The binder covered a surface of the site-specific recombinase XerC from Candidatus Accumulibacter formed by several β-strands and their neighbouring loops. It was a nanobody (VHH) of 114 residues, numbered here sequentially rather than by an antibody scheme. All structures and binding outcomes were computed, and none was measured.

Target sequence: MAQIKFGKISLQGLALPPAGKRLTVYDTKVPKLALRVTPAGTKTFYVVKRAGTEMAWVKLGAFPEMTVEKAQAEAERILGEFASGANPAEARRTFKAEPTLTKFFTEYGTRHGEKLVVWRDMQQRFRDYLQKPLGDQKLTSITRTMIARALSELEKAGKAPATVKLVRALASGIFGKAIEWGYLESNPAQGVKVAGRTVSRDCAD

Starting binder sequence: QVQLVESGGGLVQVGGSLRLSCVVSGSVSLNAFVGWYRQAPGKRREMVADISPEGSTDYAGSVKGRFTISRDNAKKTSYLQMNNVKPEDTGVYYCRLELLEDYWGQGTQVTVSS

The predicted pose of the binder on its target:
């Protein structure tokens, strides 16, 4: 894959490919930013990104109407949005691996929980009641039904209703921060009933 | 790992028609530059047709008006419809997927007989 440092002069100076051929060069500053040159002299910016499980080209615009600086900024924005389809800040958060609930709870503690007076109690409740049934699950894989089942198992084990309420509140608070920080779109703990029965089930996802 | 498999080649009479297919597998989309190339005996491999990520097509002058490139993104398949074939169209036809790397099929033989 041919690479050059993109600039107005370097792109203007590219030799045109012969008939039946195309020239593709990549930017050294933004490695997935490409310029494609036709024999007719058409120069078009593309970015190569992951769309779901597959790699694809996204057209950005034509040189020189789109400047190198604008193409670089747009490519970085799109690459930063790759996993979320949202603004660059959300896309950068999504470049992080999908965390398990346990791994996310570590981040939750660092960014939020350590400031709370009750943090030690929250850590113990997570370890005692949430980590085994849900801790190894990806945040995005945890459903309302899974949370309801975990709470139901505590009730079957004879835990007091107040204890079960605290565990539900902890789960809801964790997933609330997961939404706030861009890991989730909805709170799977929302509407889960403590009395061991849930009438709401989010099976669509 | 990306794999391209051509099919549909064979013997065709002058003035006849043939449709080539290229099935793409692996972690790539056909929202890419997808092309058909050919190599006649003793000649260099040349572009026949190309389709851009946005769907714009381009053809070699020698096949314009006779050949049509298309794709079906749902089936991950590229097609080359060859109409009114000529003896000069004889060769091995390769599909190409251009992304960060170039991916090529193994080729399919087209032989135009009089």
């Amino acid at each position: 894959m041919a690479q050059i440092k993109f600039g107005k002069i370097s792109l203007q100076g590219l030799a045109l490919p012969p008939a039946g051929k195309r020239l593709t060069v990549y930017d050294t500053k933004v490695p997935k930013l490409a310029l494609r040159v036709t024999p007719a002299g058409t120069k078009t910016f593309y970015v190569v990104k992951r769309a779901g499980t597959e790699m694809a080209w996204v057209k950005l615009g034509a040189f020189p109407e789109m400047t190198v600086e604008k193409a670089q900024a747009e490519a970085e924005r799109i690459l930063g949005e790759f996993a979320s389809g949202a603004n660059p800040a959300e896309a950068r958060r999504t470049f992080k691996a999908e965390p398990t609930l346990t791994k996310f709870f570590t981040e939750y503690g660092t960014r939020h929980g350590e400031k709370l007076v009750v943090w030690r109690d929250m850590q113990q409740r997570f370890r005692d009641y949430l980590q085994k049934p849900l801790g190894d699950q990806k945040l995005t894989s945890i459903t309302r039904t899974m949370i309801a089942r975990a709470l139901s198992e505590l009730e079957k084990a004879g835990k007091a209703p107040a204890t079960v309420k605290l565990v539900r509140a902890l789960a809801s608070g964790i997933f609330g921060k997961a939404i706030e920080w861009g890991y989730l779109e909805s709170n799977p703990a929302q509407g889960v009933k403590v009395a061991g029965r849930t009438v709401s089930r989010d099976c669509a996802d | 790992q990306v794999q391209l498999v051509e099919s549909g080649g064979g013997l065709v009479q002058v003035g006849g028609s043939l449709r080539l297919s290229c099935v793409v597998s692996g972690s790539v989309s056909l929202n890419a530059f997808v092309g058909w190339y050919r190599q006649a005996p003793g000649k260099r491999r040349e572009m026949v047709a190309d389709i851009s990520p946005e769907g714009s097509t381009d053809y070699a002058g020698s096949v314009k008006g006779r050949f049509t490139i298309s794709r079906d993104n749902a089936k991950k398949t590229s097609y080359l419809q060859m109409n009114n074939v000529k003896p000069e169209d004889t060769g091995v036809y390769y599909c190409r997927l251009e992304l960060l790397e170039d991916y090529w099929g193994q080729g399919t033989q087209v032989t135009v007989s009089s």

In the starting model, the binder's CDR1 ran alongside the target strand bearing Met55 and Trp57, and its Phe33 lay against target Arg36, Tyr46 and Trp57. CDR2 reached target Tyr46 and Lys59, while CDR3 met target Tyr26 and Val48. In the framework, binder Met47 rested on target Gly20, and binder Lys76 formed a salt bridge with target Glu54. Each mutant was compared with its parent, the best design up to that point.

Binding after mutation of Ser29 to Ile, in CDR1, was predicted to be reduced. The serine had rested against target Glu54 and shared a backbone hydrogen bond with target Met55. The mutant could not be placed reliably, but a bulky, β-branched side chain may have hindered this close approach of the two backbones.

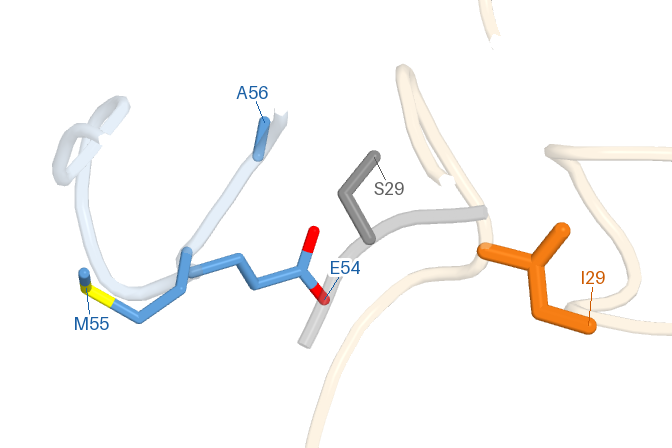
Ser29 to Ile, overlaid on the parent's pose near target Glu54, Met55 and Ala56, with the old side chain gray, the new one orange and target residues blue. In every panel, a dashed line is a polar contact in that particular model; some don't hold up in repeat predictions, and the text doesn't count them.

Following mutation of Asn31 to Glu and Phe33 to Val, both in CDR1, the target was predicted to be bound far less well than by the parent. Asn31 had paired its backbone with target Trp57, and Phe33 had covered target Arg36, Tyr46 and Trp57. No dependable pose emerged. Valine probably could not replace the broad aromatic face, although the added charge may also have contributed.

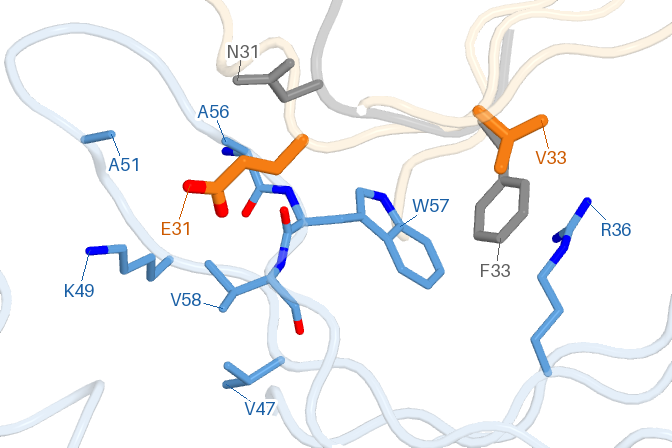
Asn31 to Glu and Phe33 to Val, overlaid on the parent's pose near target Arg36, Ala56 and Trp57.

With Glu98 changed to Ser in CDR3, the binder was expected to bind less avidly. The glutamate had formed a salt bridge with target Arg36 and a hydrogen bond with target Thr24, while its backbone bonded to target Trp57. The mutant's position was uncertain. Serine, short and neutral, presumably could not stand in for a carboxylate reaching the arginine.

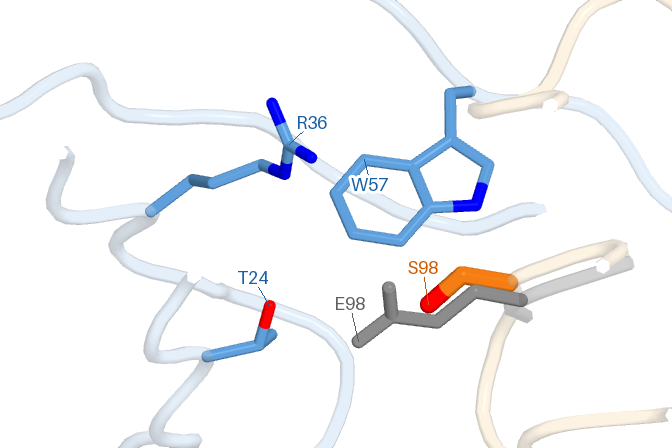
Glu98 to Ser, with target Thr24, Arg36 and Trp57.

The Asp58 to Leu mutant, altered in CDR2, was modelled as engaging the target about as strongly as the parent. A salt bridge with target Arg22 gave way to packing against the same residue. Binder Glu54 also gained contact with target Tyr46, and binder Leu100 with target Lys32. The new packing may have offset the lost charge pair. Asp58 was retained.

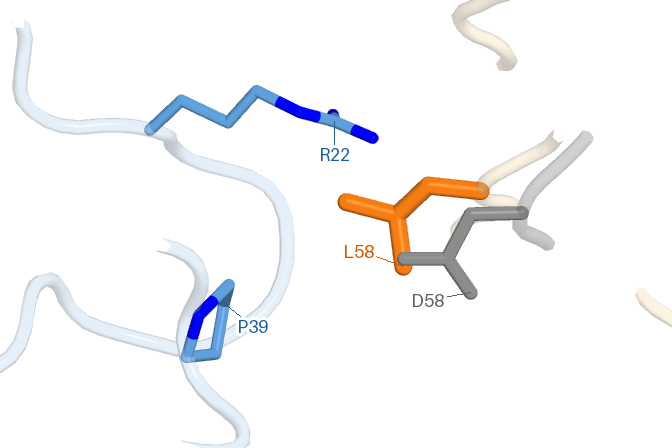
Asp58 to Leu, with target Arg22 and Pro39.

Binding after mutation of Leu99 to Ala, in CDR3, was computed to be weaker. The leucine had occupied a hydrophobic patch of target Val48, Met55, Ala56 and Trp57, with its backbone hydrogen-bonded to target Tyr26. No reliable arrangement was found for the mutant, whose methyl group would probably have left much of that patch uncovered.

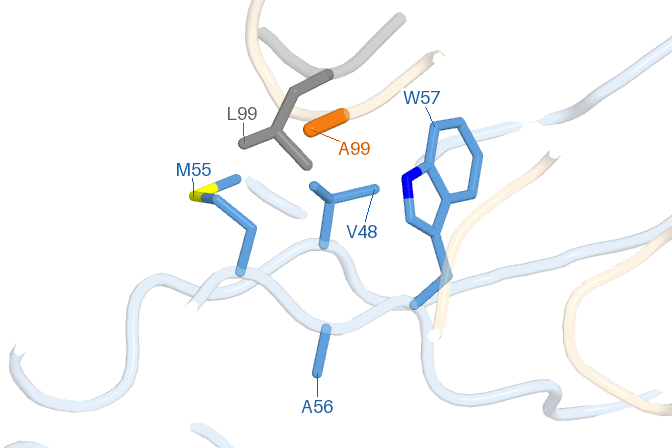
Leu99 to Ala, with target Val48, Met55, Ala56 and Trp57.

Following mutation of Ser27 to Arg in CDR1, the target was predicted to be bound about as well as by the parent. The backbone hydrogen bond with target Met55 persisted, although the new positive charge lay close to target Arg50. A contact made through the main chain could plausibly tolerate this exchange of side chains. Ser27 was kept.

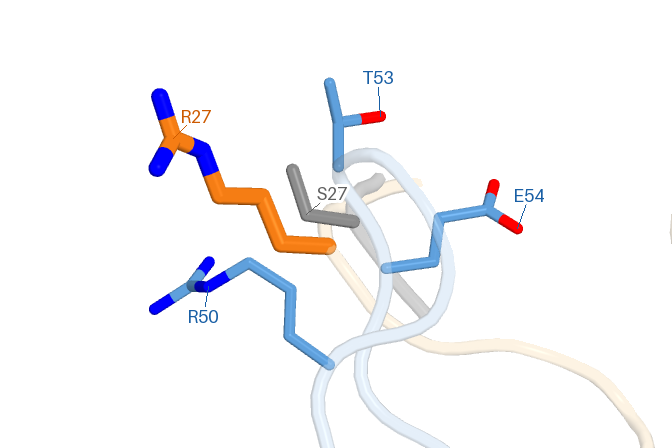
Ser27 to Arg, with target Arg50, Thr53 and Glu54.

With Val28 changed to Asn in CDR1, the binder was expected to hold the target less tightly. The valine had only grazed target Glu54 and Met55, and the mutant had no well-defined pose. Such slight contacts did not explain the loss; valine's preference for an extended backbone may have helped to shape the loop.

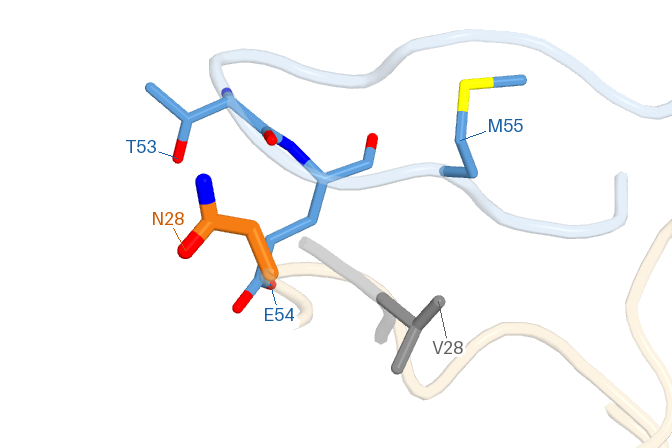
Val28 to Asn, overlaid on the parent's pose near target Thr53, Glu54 and Met55.

The mutant combining Pro53 to Leu in CDR2 with Glu98 to Tyr in CDR3 was predicted to engage the target far less strongly than the parent. Pro53 had nestled against target Tyr46 and Trp57, and Glu98 had paired with target Arg36. The complex could not be modelled with confidence. Losing the carboxylate again was a likely cause, but replacing the compact, rigid proline may have added to the cost.

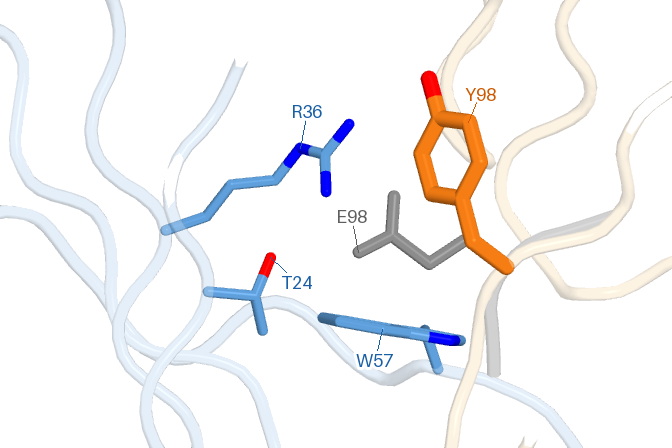
Glu98 to Tyr, from the double mutant, overlaid on the parent's pose near target Thr24, Arg36 and Trp57.

Binding after mutation of Asn31 to Tyr in CDR1 and Ser52 to Thr in CDR2 was predicted to be improved. Tyr31 kept the backbone hydrogen bond with target Trp57, and Thr52, like the serine, only brushed target Tyr46. These contacts did not account for the gain. Both new residues suit extended backbones and might have steadied their loops, but neither could be credited alone. Both were carried forward in the new parent.

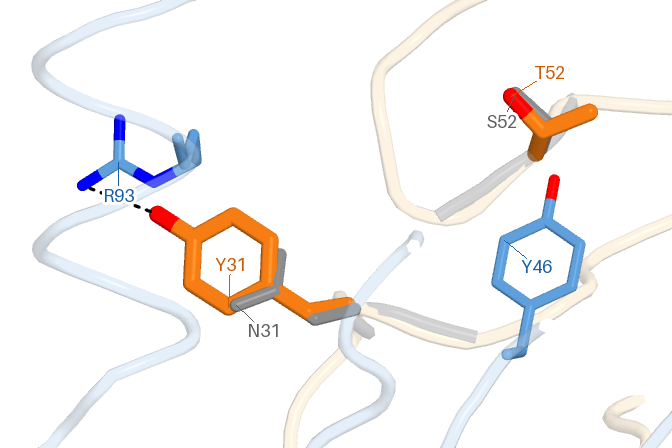
Asn31 to Tyr and Ser52 to Thr, with the parent overlaid on the mutant's pose near target Tyr46 and Arg93.

Following mutation of Ala32 to Gly in CDR1, the target was computed to be bound roughly as well as by the parent. Either residue made only marginal contact with target Trp57. Binder Tyr31 gained packing against target Ala56, while binder Ser29 lost its backbone hydrogen bond with target Met55, and these changes may have balanced. Ala32 stayed.

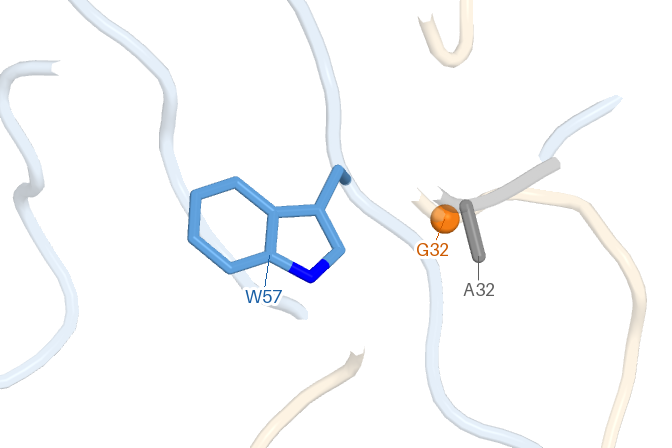
Ala32 to Gly, with the parent overlaid on the mutant's pose beside target Trp57.

With Leu99 changed to Phe in CDR3, the binder was expected to bind more avidly. In this parent, the leucine's packing had narrowed to target Trp57. Phenylalanine spanned target Val48, Met55, Ala56 and Trp57 and preserved the backbone hydrogen bond to target Tyr26. Together with the alanine mutant, this suggested that the patch rewarded fuller hydrophobic coverage. Phe99 was adopted.

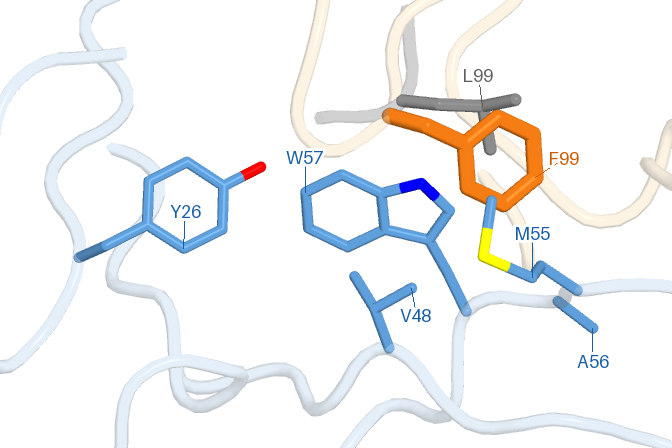
Leu99 to Phe, with target Tyr26, Val48, Met55, Ala56 and Trp57.

The mutant combining Val28 to Thr in CDR1 with Asp50 to Thr in CDR2 was modelled as engaging the target much less strongly than the parent. Val28 had lightly touched target Glu54 and Met55. Asp50, initially paired with target Arg36, had by then formed a salt bridge with target Arg22. No trustworthy pose was obtained. Removing the acid may have been costly, but replacing Val28 alone had already been unfavorable, so the effects could not be separated.

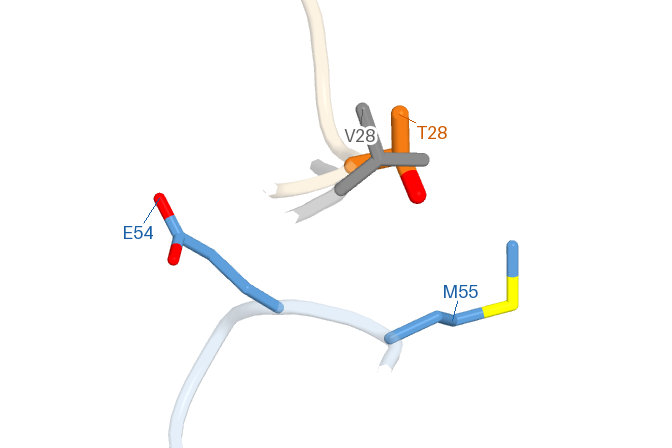
Val28 to Thr, from the double mutant, overlaid on the parent's pose near target Glu54 and Met55.

Binding after mutation of Leu100 to Met, in CDR3, was predicted to be stronger. Both residues lay against target Met1 and Tyr26, so no new partner explained the difference. The flexible, unbranched methionine may have fitted the tyrosine ring more closely. Met100 passed into the next parent.

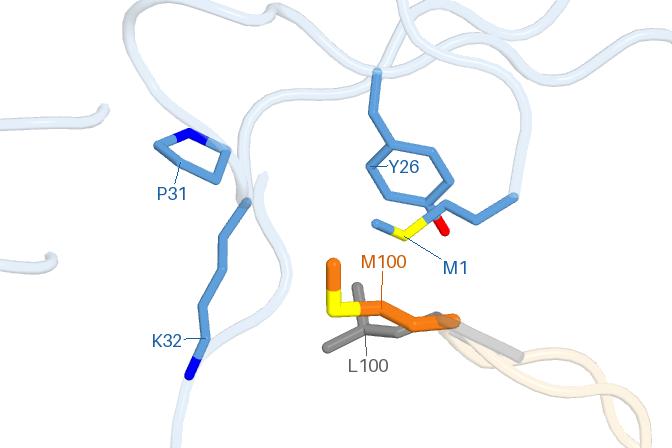
Leu100 to Met, with target Met1, Tyr26, Pro31 and Lys32.

Following mutation of Ala32 to Leu in CDR1, the target was predicted to be bound far less well than by the parent. Where alanine had scarcely reached target Trp57, leucine pressed against both Ala56 and Trp57. Binder Glu98 gained a hydrogen bond with target Thr24 and binder Met100 contacted target Val48, but binder Phe99 lost contact with target Ala56. Because glycine had been tolerated, crowding seemed a plausible cause, despite the added contacts.

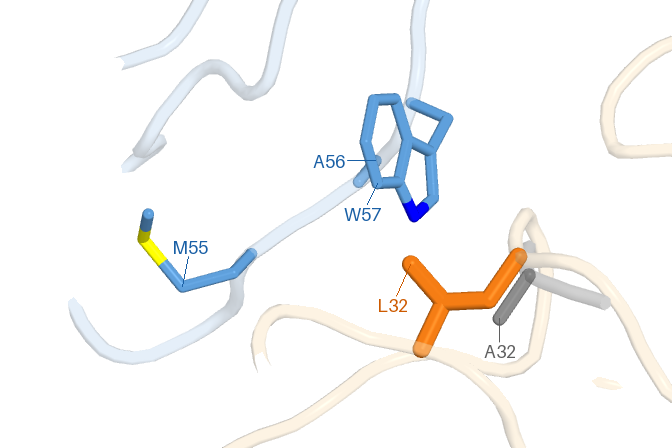
Ala32 to Leu, with target Met55, Ala56 and Trp57.

With Ser29 changed to Tyr in CDR1, the binder was expected to bind much less avidly. In this parent, the serine lay against target Glu54 and bonded to the backbone of target Met55 through both its main chain and its hydroxyl. The mutant could not be positioned with confidence. As with isoleucine, a large side chain probably did not suit a site where a small hydroxyl could reach the target's backbone.

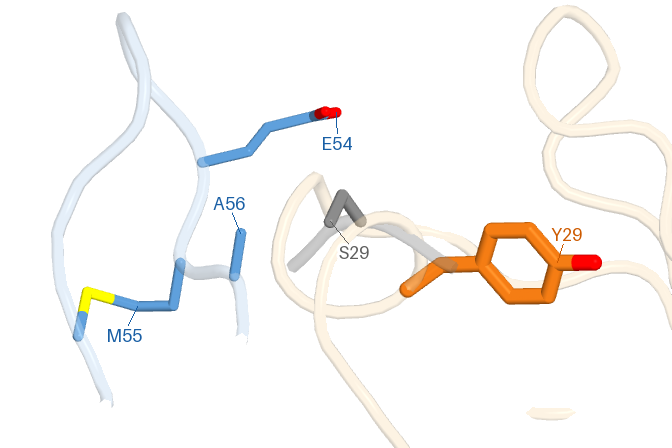
Ser29 to Tyr, overlaid on the parent's pose near target Glu54, Met55 and Ala56.

The Val28 to Lys mutant, altered in CDR1, was computed to engage the target less strongly than the parent. Valine's glancing contact with target Glu54 and Met55 became packing against Met55, and binder Glu98 gained a hydrogen bond with target Thr24. The binder also shifted on the target, consistent with valine helping to set the loop's position.

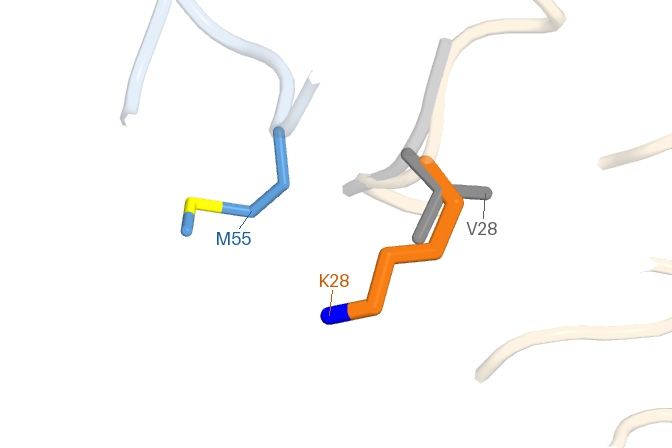
Val28 to Lys, with the parent overlaid on the mutant's pose beside target Met55.

Binding after mutation of both Val28 and Ser29 to Arg was predicted to be greatly reduced. The parent's residues had lain along target Glu54 and Met55, with Ser29 supplying hydrogen bonds, whereas the mutant had no settled pose. Although target Glu54 offered an opposite charge, the long side chains may have disrupted the strand pairing. Their individual contributions were unresolved.

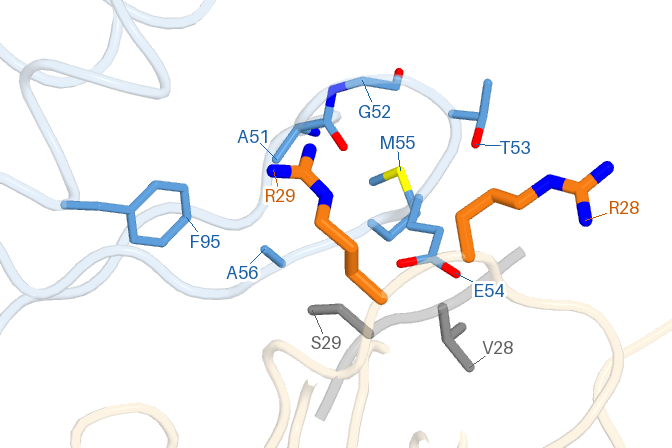
Val28 to Arg and Ser29 to Arg, overlaid on the parent's pose near target Thr53, Glu54, Met55 and Ala56.

The best design overall carried Asn31 to Tyr, Ser52 to Thr, Leu99 to Phe and Leu100 to Met. It was predicted to bind far better than the starting binder, although its interface was modelled with only moderate confidence.

Final binder sequence: QVQLVESGGGLVQVGGSLRLSCVVSGSVSLYAFVGWYRQAPGKRREMVADITPEGSTDYAGSVKGRFTISRDNAKKTSYLQMNNVKPEDTGVYYCRLEFMEDYWGQGTQVTVSS

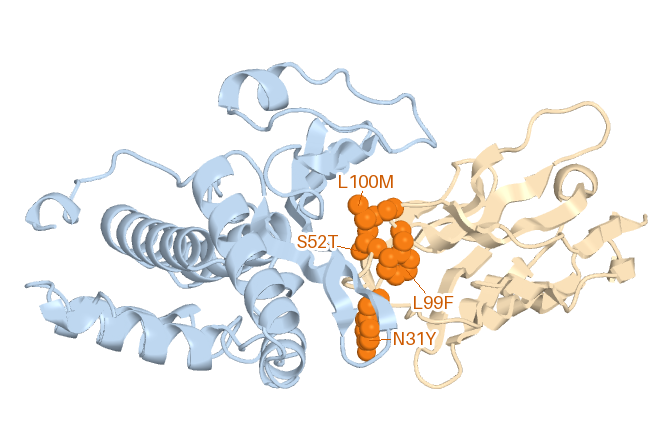
The final complex, with the target pale blue, the binder pale orange and the side chains that differ from the start shown as orange spheres.

Overall, the predictions favored a binder whose positions 27, 29 and 31 paired through their backbones with target Met55 and Trp57. Along this stretch they preferred valine at 28, serine at 29 and a small residue at 32, and they supported Tyr31 as tested together with Thr52. In CDR3, they favored an acid at 98 facing target Arg36, an aromatic ring at 99 over target Val48, Met55, Ala56 and Trp57, and methionine at 100 against target Met1 and Tyr26. Binder Phe33 and Pro53, on target Tyr46 and Trp57, and binder Asp50, opposite target Arg22, appeared worth preserving, though each was changed only in a double mutant. Positions 27 and 58 each tolerated the replacement tried. The changes to avoid, on these predictions, were bulk at 29 or 32, polar or charged residues at 28, loss of the acid at 98 and a small side chain at 99.